# Reading a nanobody interface through its side chains

A phenylalanine sits at the end of a helix on our target, its aromatic ring just ahead of a run of acidic residues. The target is a bacterial enoyl-CoA hydratase/isomerase family protein, and the binder is a nanobody modelled against this patch.

Target sequence: MSDDAVIISRKRDIATLRLNRPAKYNALNQDLLDRLHGAAAELAFDDDVRAVVLTGEGKAFCAGGDLKEINEDEPDQPGRAFWRLAGRFHEAVKELRAMAKPTIAAINGPAAGGGFSLALACDLRVMSDAAFLKIGYIANGLSIDGGGSFSLPRLVGMGRAMEIAFLDEKISAERALEIGLVNRVASADELDNVAHELANRLAEMPTGALGRAKRLFNASFQNTLERQLELEREAIAEAGNSDEGREGMNAFLEKREPQYR

Starting nanobody: EVKLVESGGGLVQPGGSLRLSCAASGRTDSISSTGWYRQTPGKQRDLVAGITRDGTAFYGDSVKGRFTISRDNTKNTVYLQMNSLKPEDTAVYYCAAIAYNPEFQSYDQYWGQGTQVTVSS

Predicted structure:
């Protein structure tokens, strides 16, 4: 296995991004974050990739920020180290979140702090029944980053988001599914299969249409209804003229299955 | 809005070298990644190389080891150094940039006009 902190692997038109610091529970340091951003950018540019799965090597998904390296970097002024590391983290988060392809987090083990936020940066989540989520920030006297304060209330509502952040309880896979944090739960030995089956189903879909939906949903919380309706009007007109839109309409009228892949 | 202008294409003999430039203007601080694609007539575009704003480079398999991508942030310019050129590298080379749009929380893609590279004896 490569020494790289992030590994890309491909099977047909599905790519897997694997965090690869297993001895450190995939803790986020500068090298891992720069490589994650680079890998996500590579996959965003690659027209042969239709869906992306993000997962961790070893026992954890991601244990959060590498607090040991942060403390060693700026022992007298750790705020500087946090500021720099969060900046690198947020570049990777923006790339994953904004990628015009579906992204799936396959949560293979504990996801804590920044690791929790990273899992929320994907579009969909499949979680091992042996894993847990733990927000972790406030209990350590720190502040939520990685997009977690954006994503969490949008997924579970403000009240539950406050409860999760303030009480810092471990969230089991069953509870995560119940409250809408994750879309699927799998046994540990089936996680990879469930995540890749979901990715294959998404790869059959028109990627342009998926990207438009993702873009509209992301905009909706900051728009008035009237502005959102105009964006939808533009998006559906673009879709109607697209190769995917023409194929979808033709297949429907001809009573056949559409072909987008 | 981001605008991209390629330069540096031309005719070169097999084994030769060329350096392509992609100069960006406009909302250049929003650019997350810049890359090069190439296209031969009748074929789909192939990813050649790309680079993130943090300097992480990536390459297509057919050019790895022969091409080097780099950036000059003071000039908002990305370079593609192409060494050991082969006839198979003949194509129109396009610069593309992905720039983050906070309104849509997504990336917009911008393209240059393309520059011809011809490798022929």
């Amino acid at each position: 296995m490569s020494d790289d902190a992030v590994i890309i692997s491909r099977k047909r038109d599905i790519a897997t991004l694997r965090l690869n610091r297993p001895a450190k529970y995939n803790a986020l340091n500068q090298d891992l974050l720069d490589r994650l951003h680079g890998a996500a950018a590579e996959l965003a540019f690659d027209d042969d990739v239709r869906a992306v799965v993000l997962t961790g090597e070893g026992k954890a998904f991601c244990a959060g920020g590498d607090l040991k390296e942060i403390n060693e970097d700026e022992p007298d002024q750790p705020g500087r180290a946090f500021w720099r590391l969060a900046g690198r983290f947020h570049e990777a988060v923006k790339e994953l979140r904004a990628m015009a392809k579906p992204t799936i987090a396959a949560i293979n083990g504990p996801a804590a702090g920044g690791g929790f936020s990273l899992a929320l940066a994907c579009d969909l989540r499949v979680m091992s029944d042996a894993a847990f989520l733990k927000i972790g920030y406030i209990a350590n006297g720190l502040s939520i980053d990685g997009g977690g304060s954006f994503s969490l209330p949008r997924l579970v509502g403000m009240g539950r988001a406050m409860e999760i952040a303030f009480l810092d309880e471990k969230i089991s896979a069953e509870r995560a599914l119940e409250i809408g944090l994750v879309n699927r739960v799998a046994s540990a030995d089936e996680l990879d299969n469930v995540a890749h089956e979901l990715a294959n189903r998404l790869a059959e879909m028109p990627t342009g249409a998926l990207g438009r939906a993702k873009r509209l949903f992301n905009a909706s919380f900051q728009n008035t209804l009237e502005r959102q309706l105009e964006l939808e009007r533009e998006a559906i007109a673009e879709a109607g003229n697209s190769d995917e839109g023409r194929e979808g309409m033709n297949a429907f009228l001809e009573k056949r299955e559409p072909q987008y892949r | 809005e981001v605008k991209l202008v390629e330069s540096g294409g031309g005719l070169v003999q097999p084994g030769g070298s060329l350096r392509l430039s992609c100069a960006a203007s406009g909302r250049t601080d929003s650019i997350s990644s810049t890359g090069w694609y190439r296209q031969t007539p009748g074929k789909q575009r192939d990813l050649v190389a790309g680079i993130t704003r943090d300097g992480t480079a990536f390459y297509g398999d057919s050019v790895k080891g022969r091409f080097t991508i780099s950036r000059d942030n003071t000039k908002n310019t990305v370079y593609l150094q192409m060494n050991s050129l082969k006839p198979e590298d003949t194509a129109v080379y396009y610069c593309a940039a992905i720039a983050y749009n906070p309104e849509f929380q997504s990336y917009d893609q911008y393209w240059g006009q393309g520059t011809q590279v011809t490798v022929s004896s």

All structures and effects here come from computation, and none was measured in a laboratory. Each design is compared with the reference, the best design so far, and its substitutions carry forward only if it replaces that reference. Numbering runs sequentially along each chain, without an antibody scheme.

## CDR2 and CDR3 against the target helices

In the starting nanobody, D54 of the CDR2 loop lies near the target's similarly charged D34, while S106 of CDR3 rests against target R215. What do D54T and S106A do together?

Prediction: The pair is expected to enhance affinity and becomes the reference. T54 meets target R88, A106 stays against R215, and nearby CDR3 contacts rearrange. Relief of charge repulsion is plausible, but neither substitution can be credited alone.

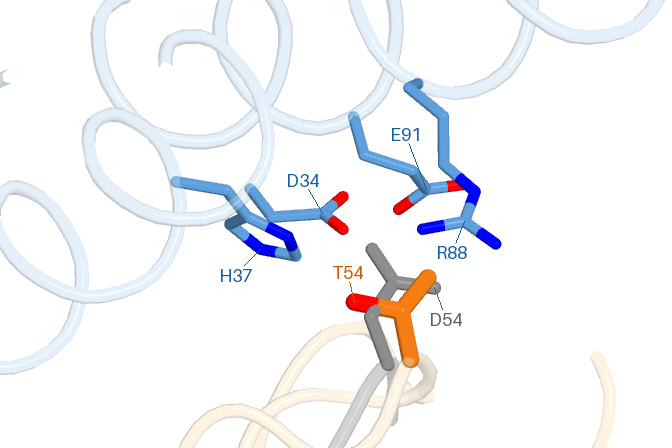
D54T near target D34, H37, R88 and E91, with the old side chain gray, the new one orange and target residues blue. Here and below, any dashes link polar atoms that lie close in one sampled model; only those that persist from model to model count as bonds in the text.

Binder T56 hydrogen bonds to the backbone of target D34 and lies against G38. How does an acid fare here, as T56E?

Prediction: The substitution is predicted to be neutral, so the reference stands. E56 touches target D34 and R35, and that packing may offset the cost of bringing two acids together.

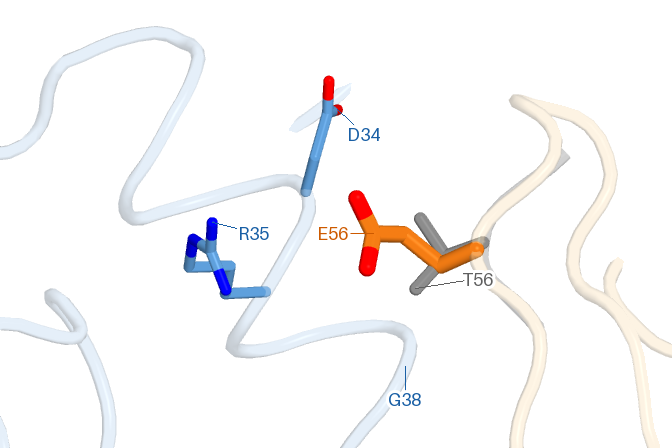
T56E beside target D34, R35 and G38.

Binder T52 leans on target H37, while binder Y107 hydrogen bonds to target K94 and packs against K94 and A98. What happens when both grow, through T52L and Y107W?

Prediction: Predicted affinity falls sharply, and both substitutions are dropped. The complex can no longer be modelled reliably. Either larger side chain might crowd its site, but their effects cannot be separated.

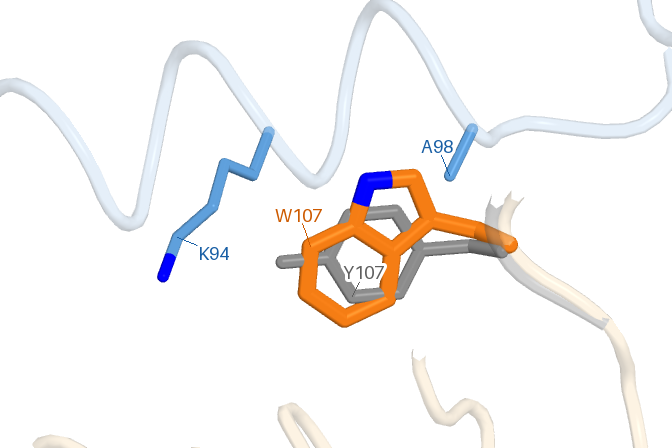
Y107W laid onto the reference pose, with target K94 and A98.

Binder T56 sits by target D34 and G38, and binder A106 by target R215. What follows from pairing T56P with A106S, which restores the starting serine?

Prediction: This design is predicted to bind more weakly and is set aside. P56 touches D34 without the backbone hydrogen bond, while S106 gains a hydrogen bond to R215. Proline may strain CDR2, or alanine may suit position 106 better. The contacts do not settle which.

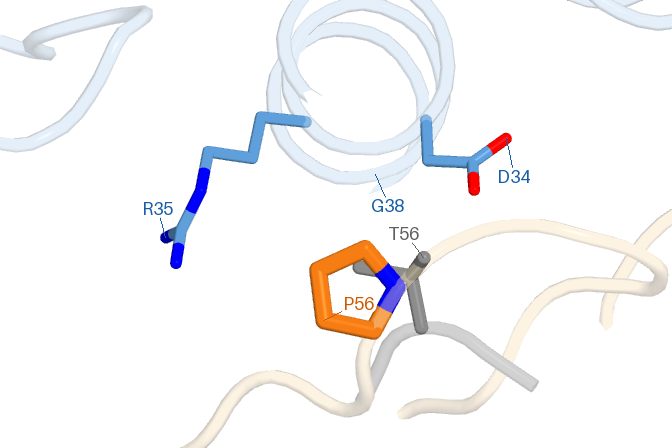
T56P with target D34, R35 and G38.

T56Y puts an aromatic ring where the binder's threonine meets target D34 and G38. Does size matter here?

Prediction: Predicted affinity is about the same, and threonine stays. Y56 lies against target R35 and G38, while binder T54 loses touch with target R88. The hydrogen bond to D34 appears replaceable.

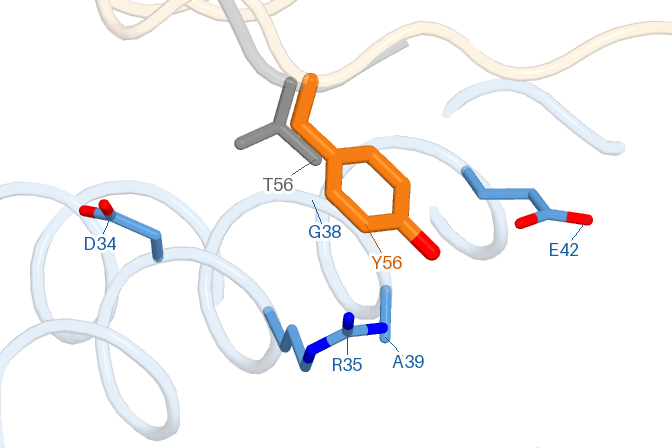
T56Y among target D34, R35, G38, A39 and E42.

## Around target F45

Binder F58 nestles against target A41, E42 and F45, whereas its neighbor Y59 makes no consistent contact with the target. What is the effect of F58V with Y59K?

Prediction: The result is a large predicted loss, with no dependable binding geometry, and neither substitution is kept. Valine probably cannot cover the surface that the ring does, although Y59K may contribute too.

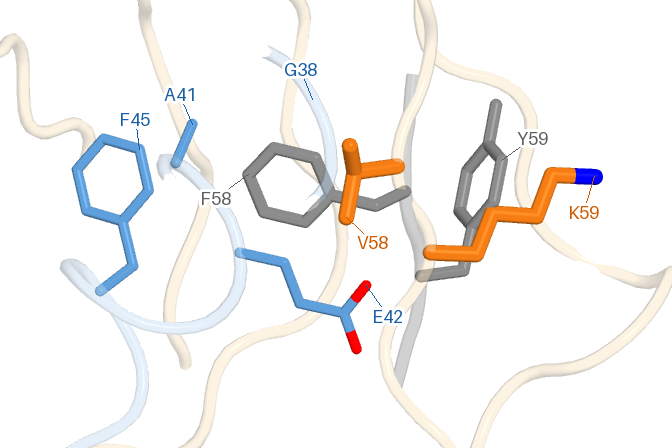
F58V and Y59K with target G38, A41, E42 and F45.

In CDR1, binder S33 only grazes target A41, F45 and E95. What does the longer, positively charged side chain of S33R do?

Prediction: It is expected to reduce affinity, so serine remains. R33 packs against F45 and forms a salt bridge with E95, but the binder loses hydrogen bonds from S32 to target E95 and from Y37 to the target F45 backbone. Binder T54 also leaves target R88. Accommodating arginine seems to cost more than the bridge returns.

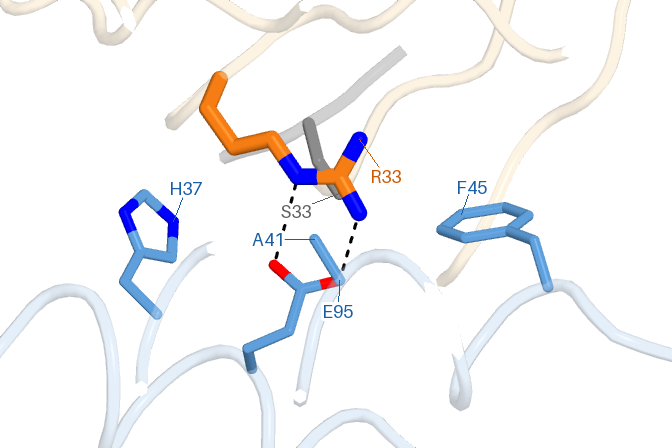
S33R with target H37, A41, F45 and E95.

The ring of binder F58 touches acidic target E42 as well as A41 and F45. How does F58R compare?

Prediction: The substitution is predicted to be strongly deleterious and is discarded. No trustworthy pose emerges. Any attraction to E42 presumably fails to make up for losing a flat, nonpolar face against A41 and F45.

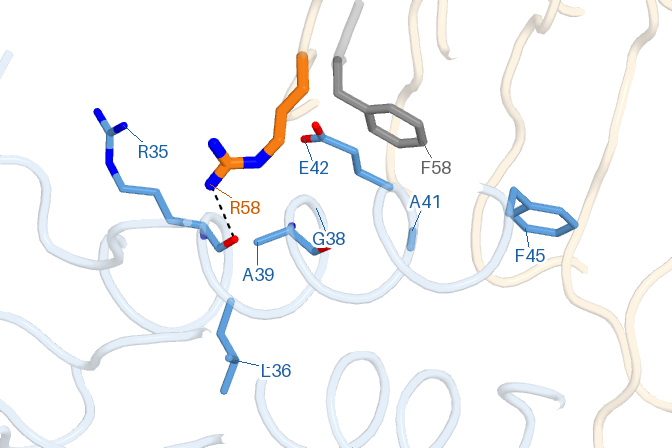
F58R with target R35, L36, G38, A39, A41, E42 and F45.

F58L keeps a hydrophobic binder residue opposite target A41, E42 and F45. E103Y replaces a CDR3 glutamate that forms a salt bridge with target R227 but lies near acidic E234. How does the combination fare?

Prediction: It is predicted to bind far more weakly, and the reference holds. The nanobody's placement becomes uncertain, and losing the ring, the salt bridge or both could be responsible.

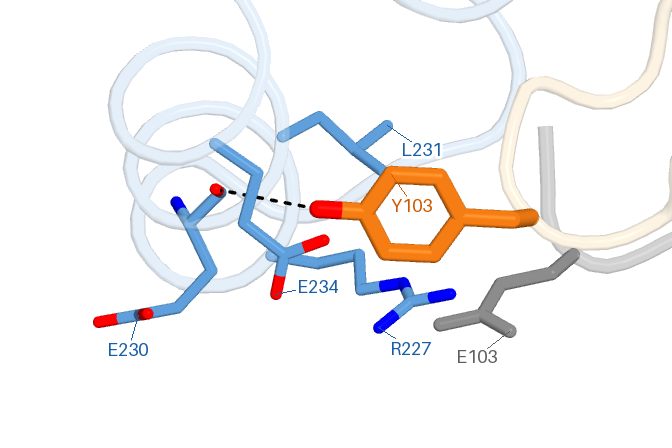
E103Y with target R227, E230, L231 and E234.

## Target H37 and its neighbors

Binder T54 rests on target R88. What happens when T54R puts a positive charge there?

Prediction: Affinity is expected to change little, and T54 is retained. R54 still packs against R88 despite their like charges, and binder Y107 gains contact with target E95. Arginine's flexibility may let it keep the packing while limiting repulsion.

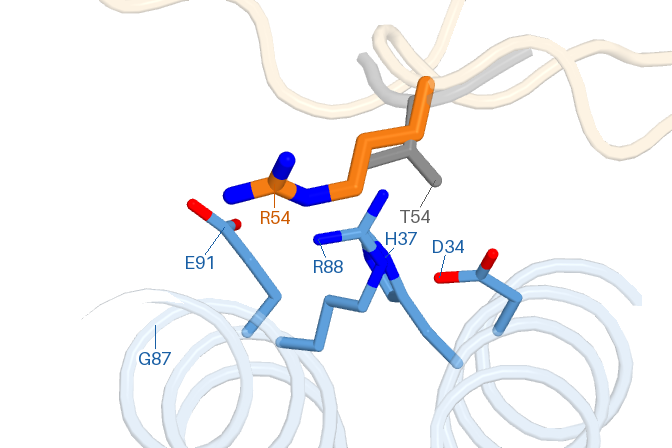
T54R with target D34, H37, G87, R88 and E91.

Binder S32 hydrogen bonds to target H37 and E95. What does S32R bring to this polar spot?

Prediction: Predicted affinity drops steeply, so serine stays. With no reliable model of the complex, the reason is tentative: a small hydroxyl probably fits where arginine has too little room, even with acids nearby.

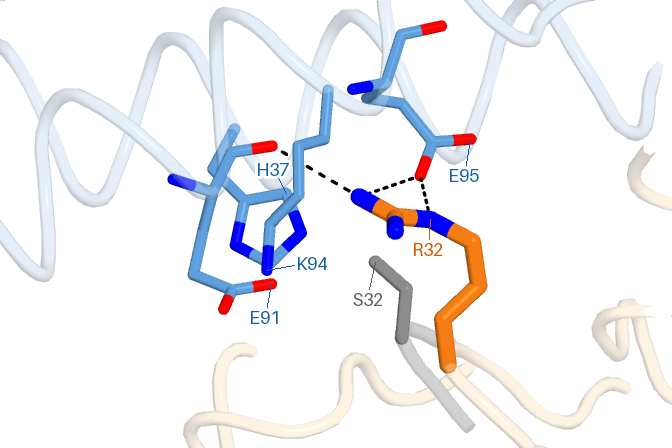
S32R with target H37, E91, K94 and E95.

## The helix from D34 to F45, and target R215

Binder D108 forms a salt bridge with target R215, while binder F58 covers target A41, E42 and F45. What if F58L is paired with D108E, which lengthens the acid?

Prediction: A large predicted loss rules out the pair, and the binding mode is unresolved. The longer acid could disturb the bridge, but suspicion falls on F58L, since every design lacking F58 so far fares similarly.

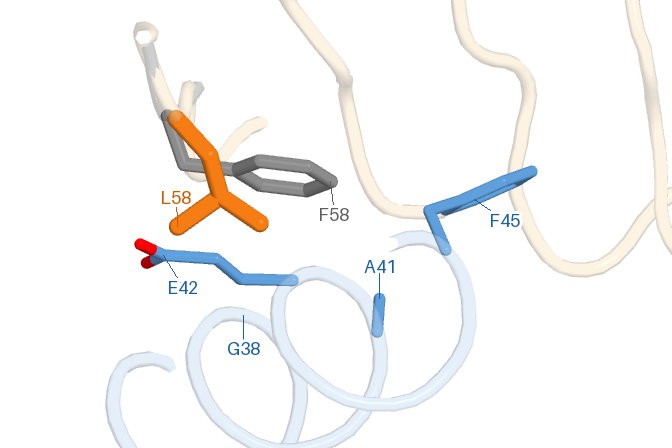
F58L laid onto the reference pose, with target G38, A41, E42 and F45.

Binder T52 packs against target H37. What comes of T52S, which keeps the hydroxyl and removes a methyl group?

Prediction: The substitution is expected to reduce affinity greatly and is not kept. There is no convincing pose to inspect, but threonine's branched shape may support H37 packing or the loop itself. A close fit would also be consistent with the design containing T52L.

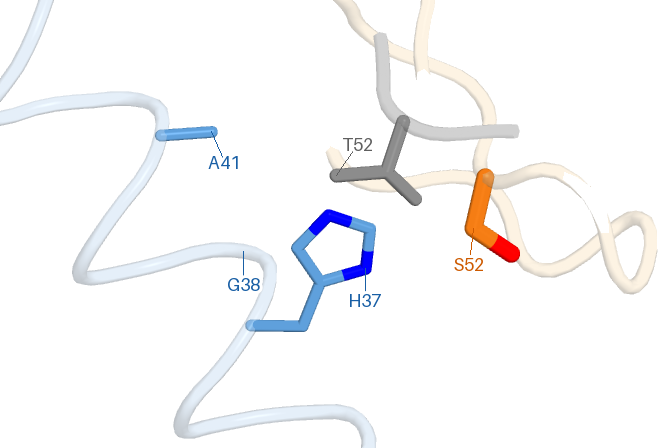
T52S with target H37, G38 and A41.

F58H offers another aromatic ring where the binder's phenylalanine meets target A41, E42 and F45. Are the rings interchangeable?

Prediction: Histidine is predicted to be highly deleterious, leaving the nanobody without a well-defined position, and F58 stays. Being smaller and more polar, histidine probably makes a poor partner for A41 and F45. Aromaticity alone appears insufficient.

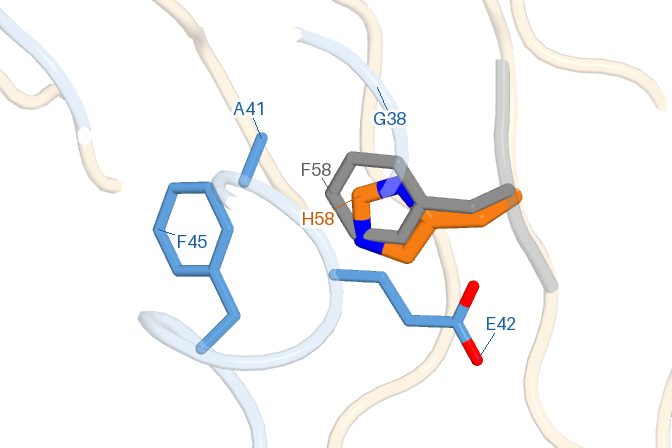
F58H with target G38, A41, E42 and F45.

Binder T56 lies over target G38 and hydrogen bonds to the D34 backbone. How does the nonpolar ring of T56F compare?

Prediction: It is predicted to be neutral, and the reference is unchanged. Like tyrosine, F56 rests on target R35 and G38. Elsewhere, binder Q105 gains a hydrogen bond to target Q222 and binder Y107 touches target E95, without evident benefit.

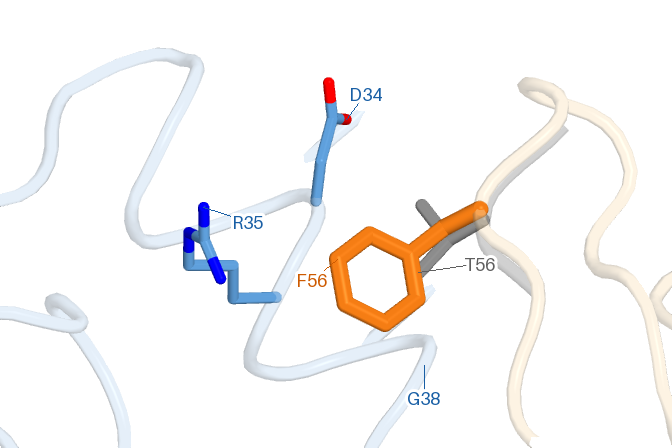
T56F with target D34, R35 and G38.

## Target glutamates E91 and E95

Binder R53 forms a salt bridge with target E91. What happens when R53N swaps it for a shorter, neutral amide?

Prediction: Predicted affinity rises, and R53N joins the reference. N53 hydrogen bonds to E91. Binder I98, F104 and W111 gain contacts with target A98, L216 and F45, respectively, while F45 loses its hydrogen bond from binder Y37 and its packing with binder F58. The benefit may come from this broader resettling.

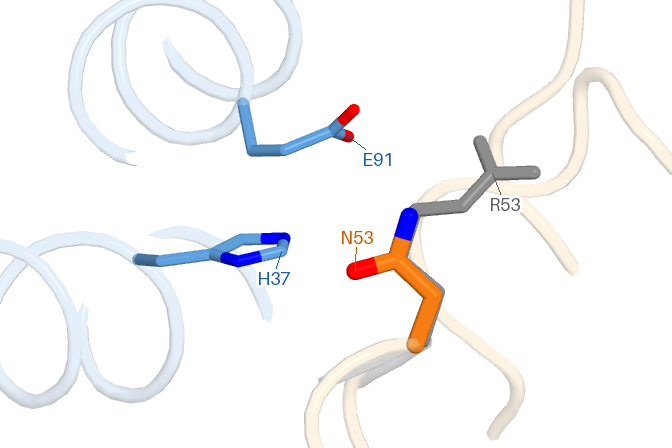
R53N with target H37 and E91.

In CDR3, binder I98 touches target F45, E95 and A98. How does the charged side chain of I98R suit this mixed surface?

Prediction: The design is predicted to bind much more tightly and becomes the reference. R98 packs against target A44 and F45 and forms a salt bridge with E95. The nanobody shifts, bringing its S33 and L47 against F45 and restoring the Y37 hydrogen bond, while CDR1 gives up hydrogen bonds to target H37 and E95. Arginine plausibly serves both kinds of surface, with a hydrocarbon stem for packing and a charged tip for the acid.

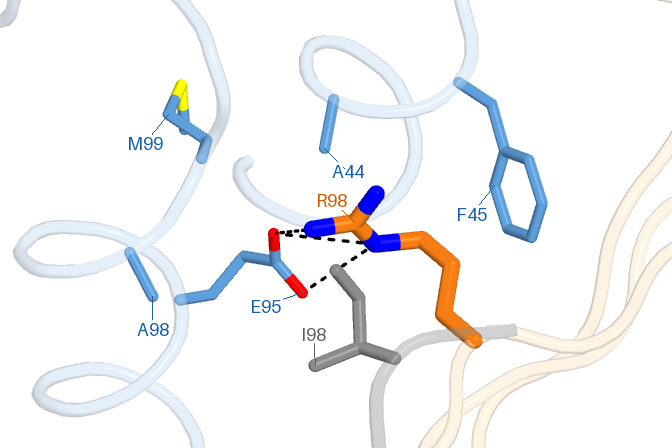
I98R with target A44, F45, E95, A98 and M99.

## The whole interface

The best design of the series carries R53N, D54T, I98R and S106A. Its interface is modelled with confidence, and it represents a large predicted gain over the start.

Final nanobody: EVKLVESGGGLVQPGGSLRLSCAASGRTDSISSTGWYRQTPGKQRDLVAGITNTGTAFYGDSVKGRFTISRDNTKNTVYLQMNSLKPEDTAVYYCAARAYNPEFQAYDQYWGQGTQVTVSS

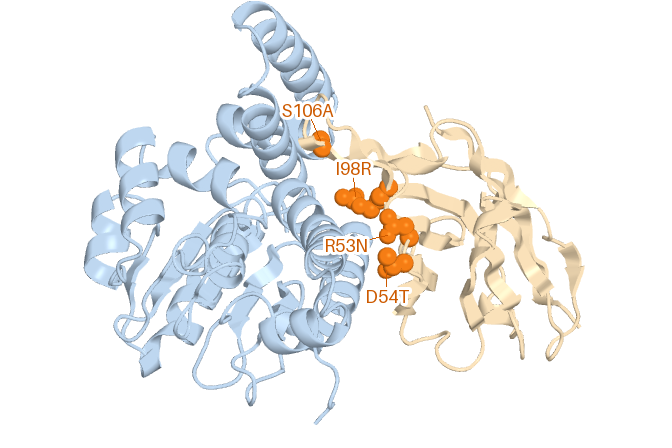
The final complex, with the target pale blue, the binder pale orange and side chains that differ from the start as orange spheres.

The predictions favor a binder that surrounds target F45, here using S33, Y37, L47, F58, R98 and Q109. Binder position 58 calls for phenylalanine, since every design replacing it shows a large predicted loss. At position 98, arginine is favored over isoleucine, combining packing with a salt bridge to target E95.

Near target H37, the predictions favor compact polar side chains on the binder: serine at 32, threonine at 52 and asparagine at 53. Position 54 accepts threonine or arginine, and 56 accepts threonine, glutamate, tyrosine or phenylalanine. In CDR3, the model places Y107 against target K94, E95 and A98, and both A106 and acidic D108 against target R215, although no design tests these positions alone.

The substitutions to avoid are arginine at 32 or 33, serine at 52 and the replacements tried at 58, with proline at 56 also suspect. Although much of this site is acidic, added positive charge is predicted to help only where the side chain also seems to fit.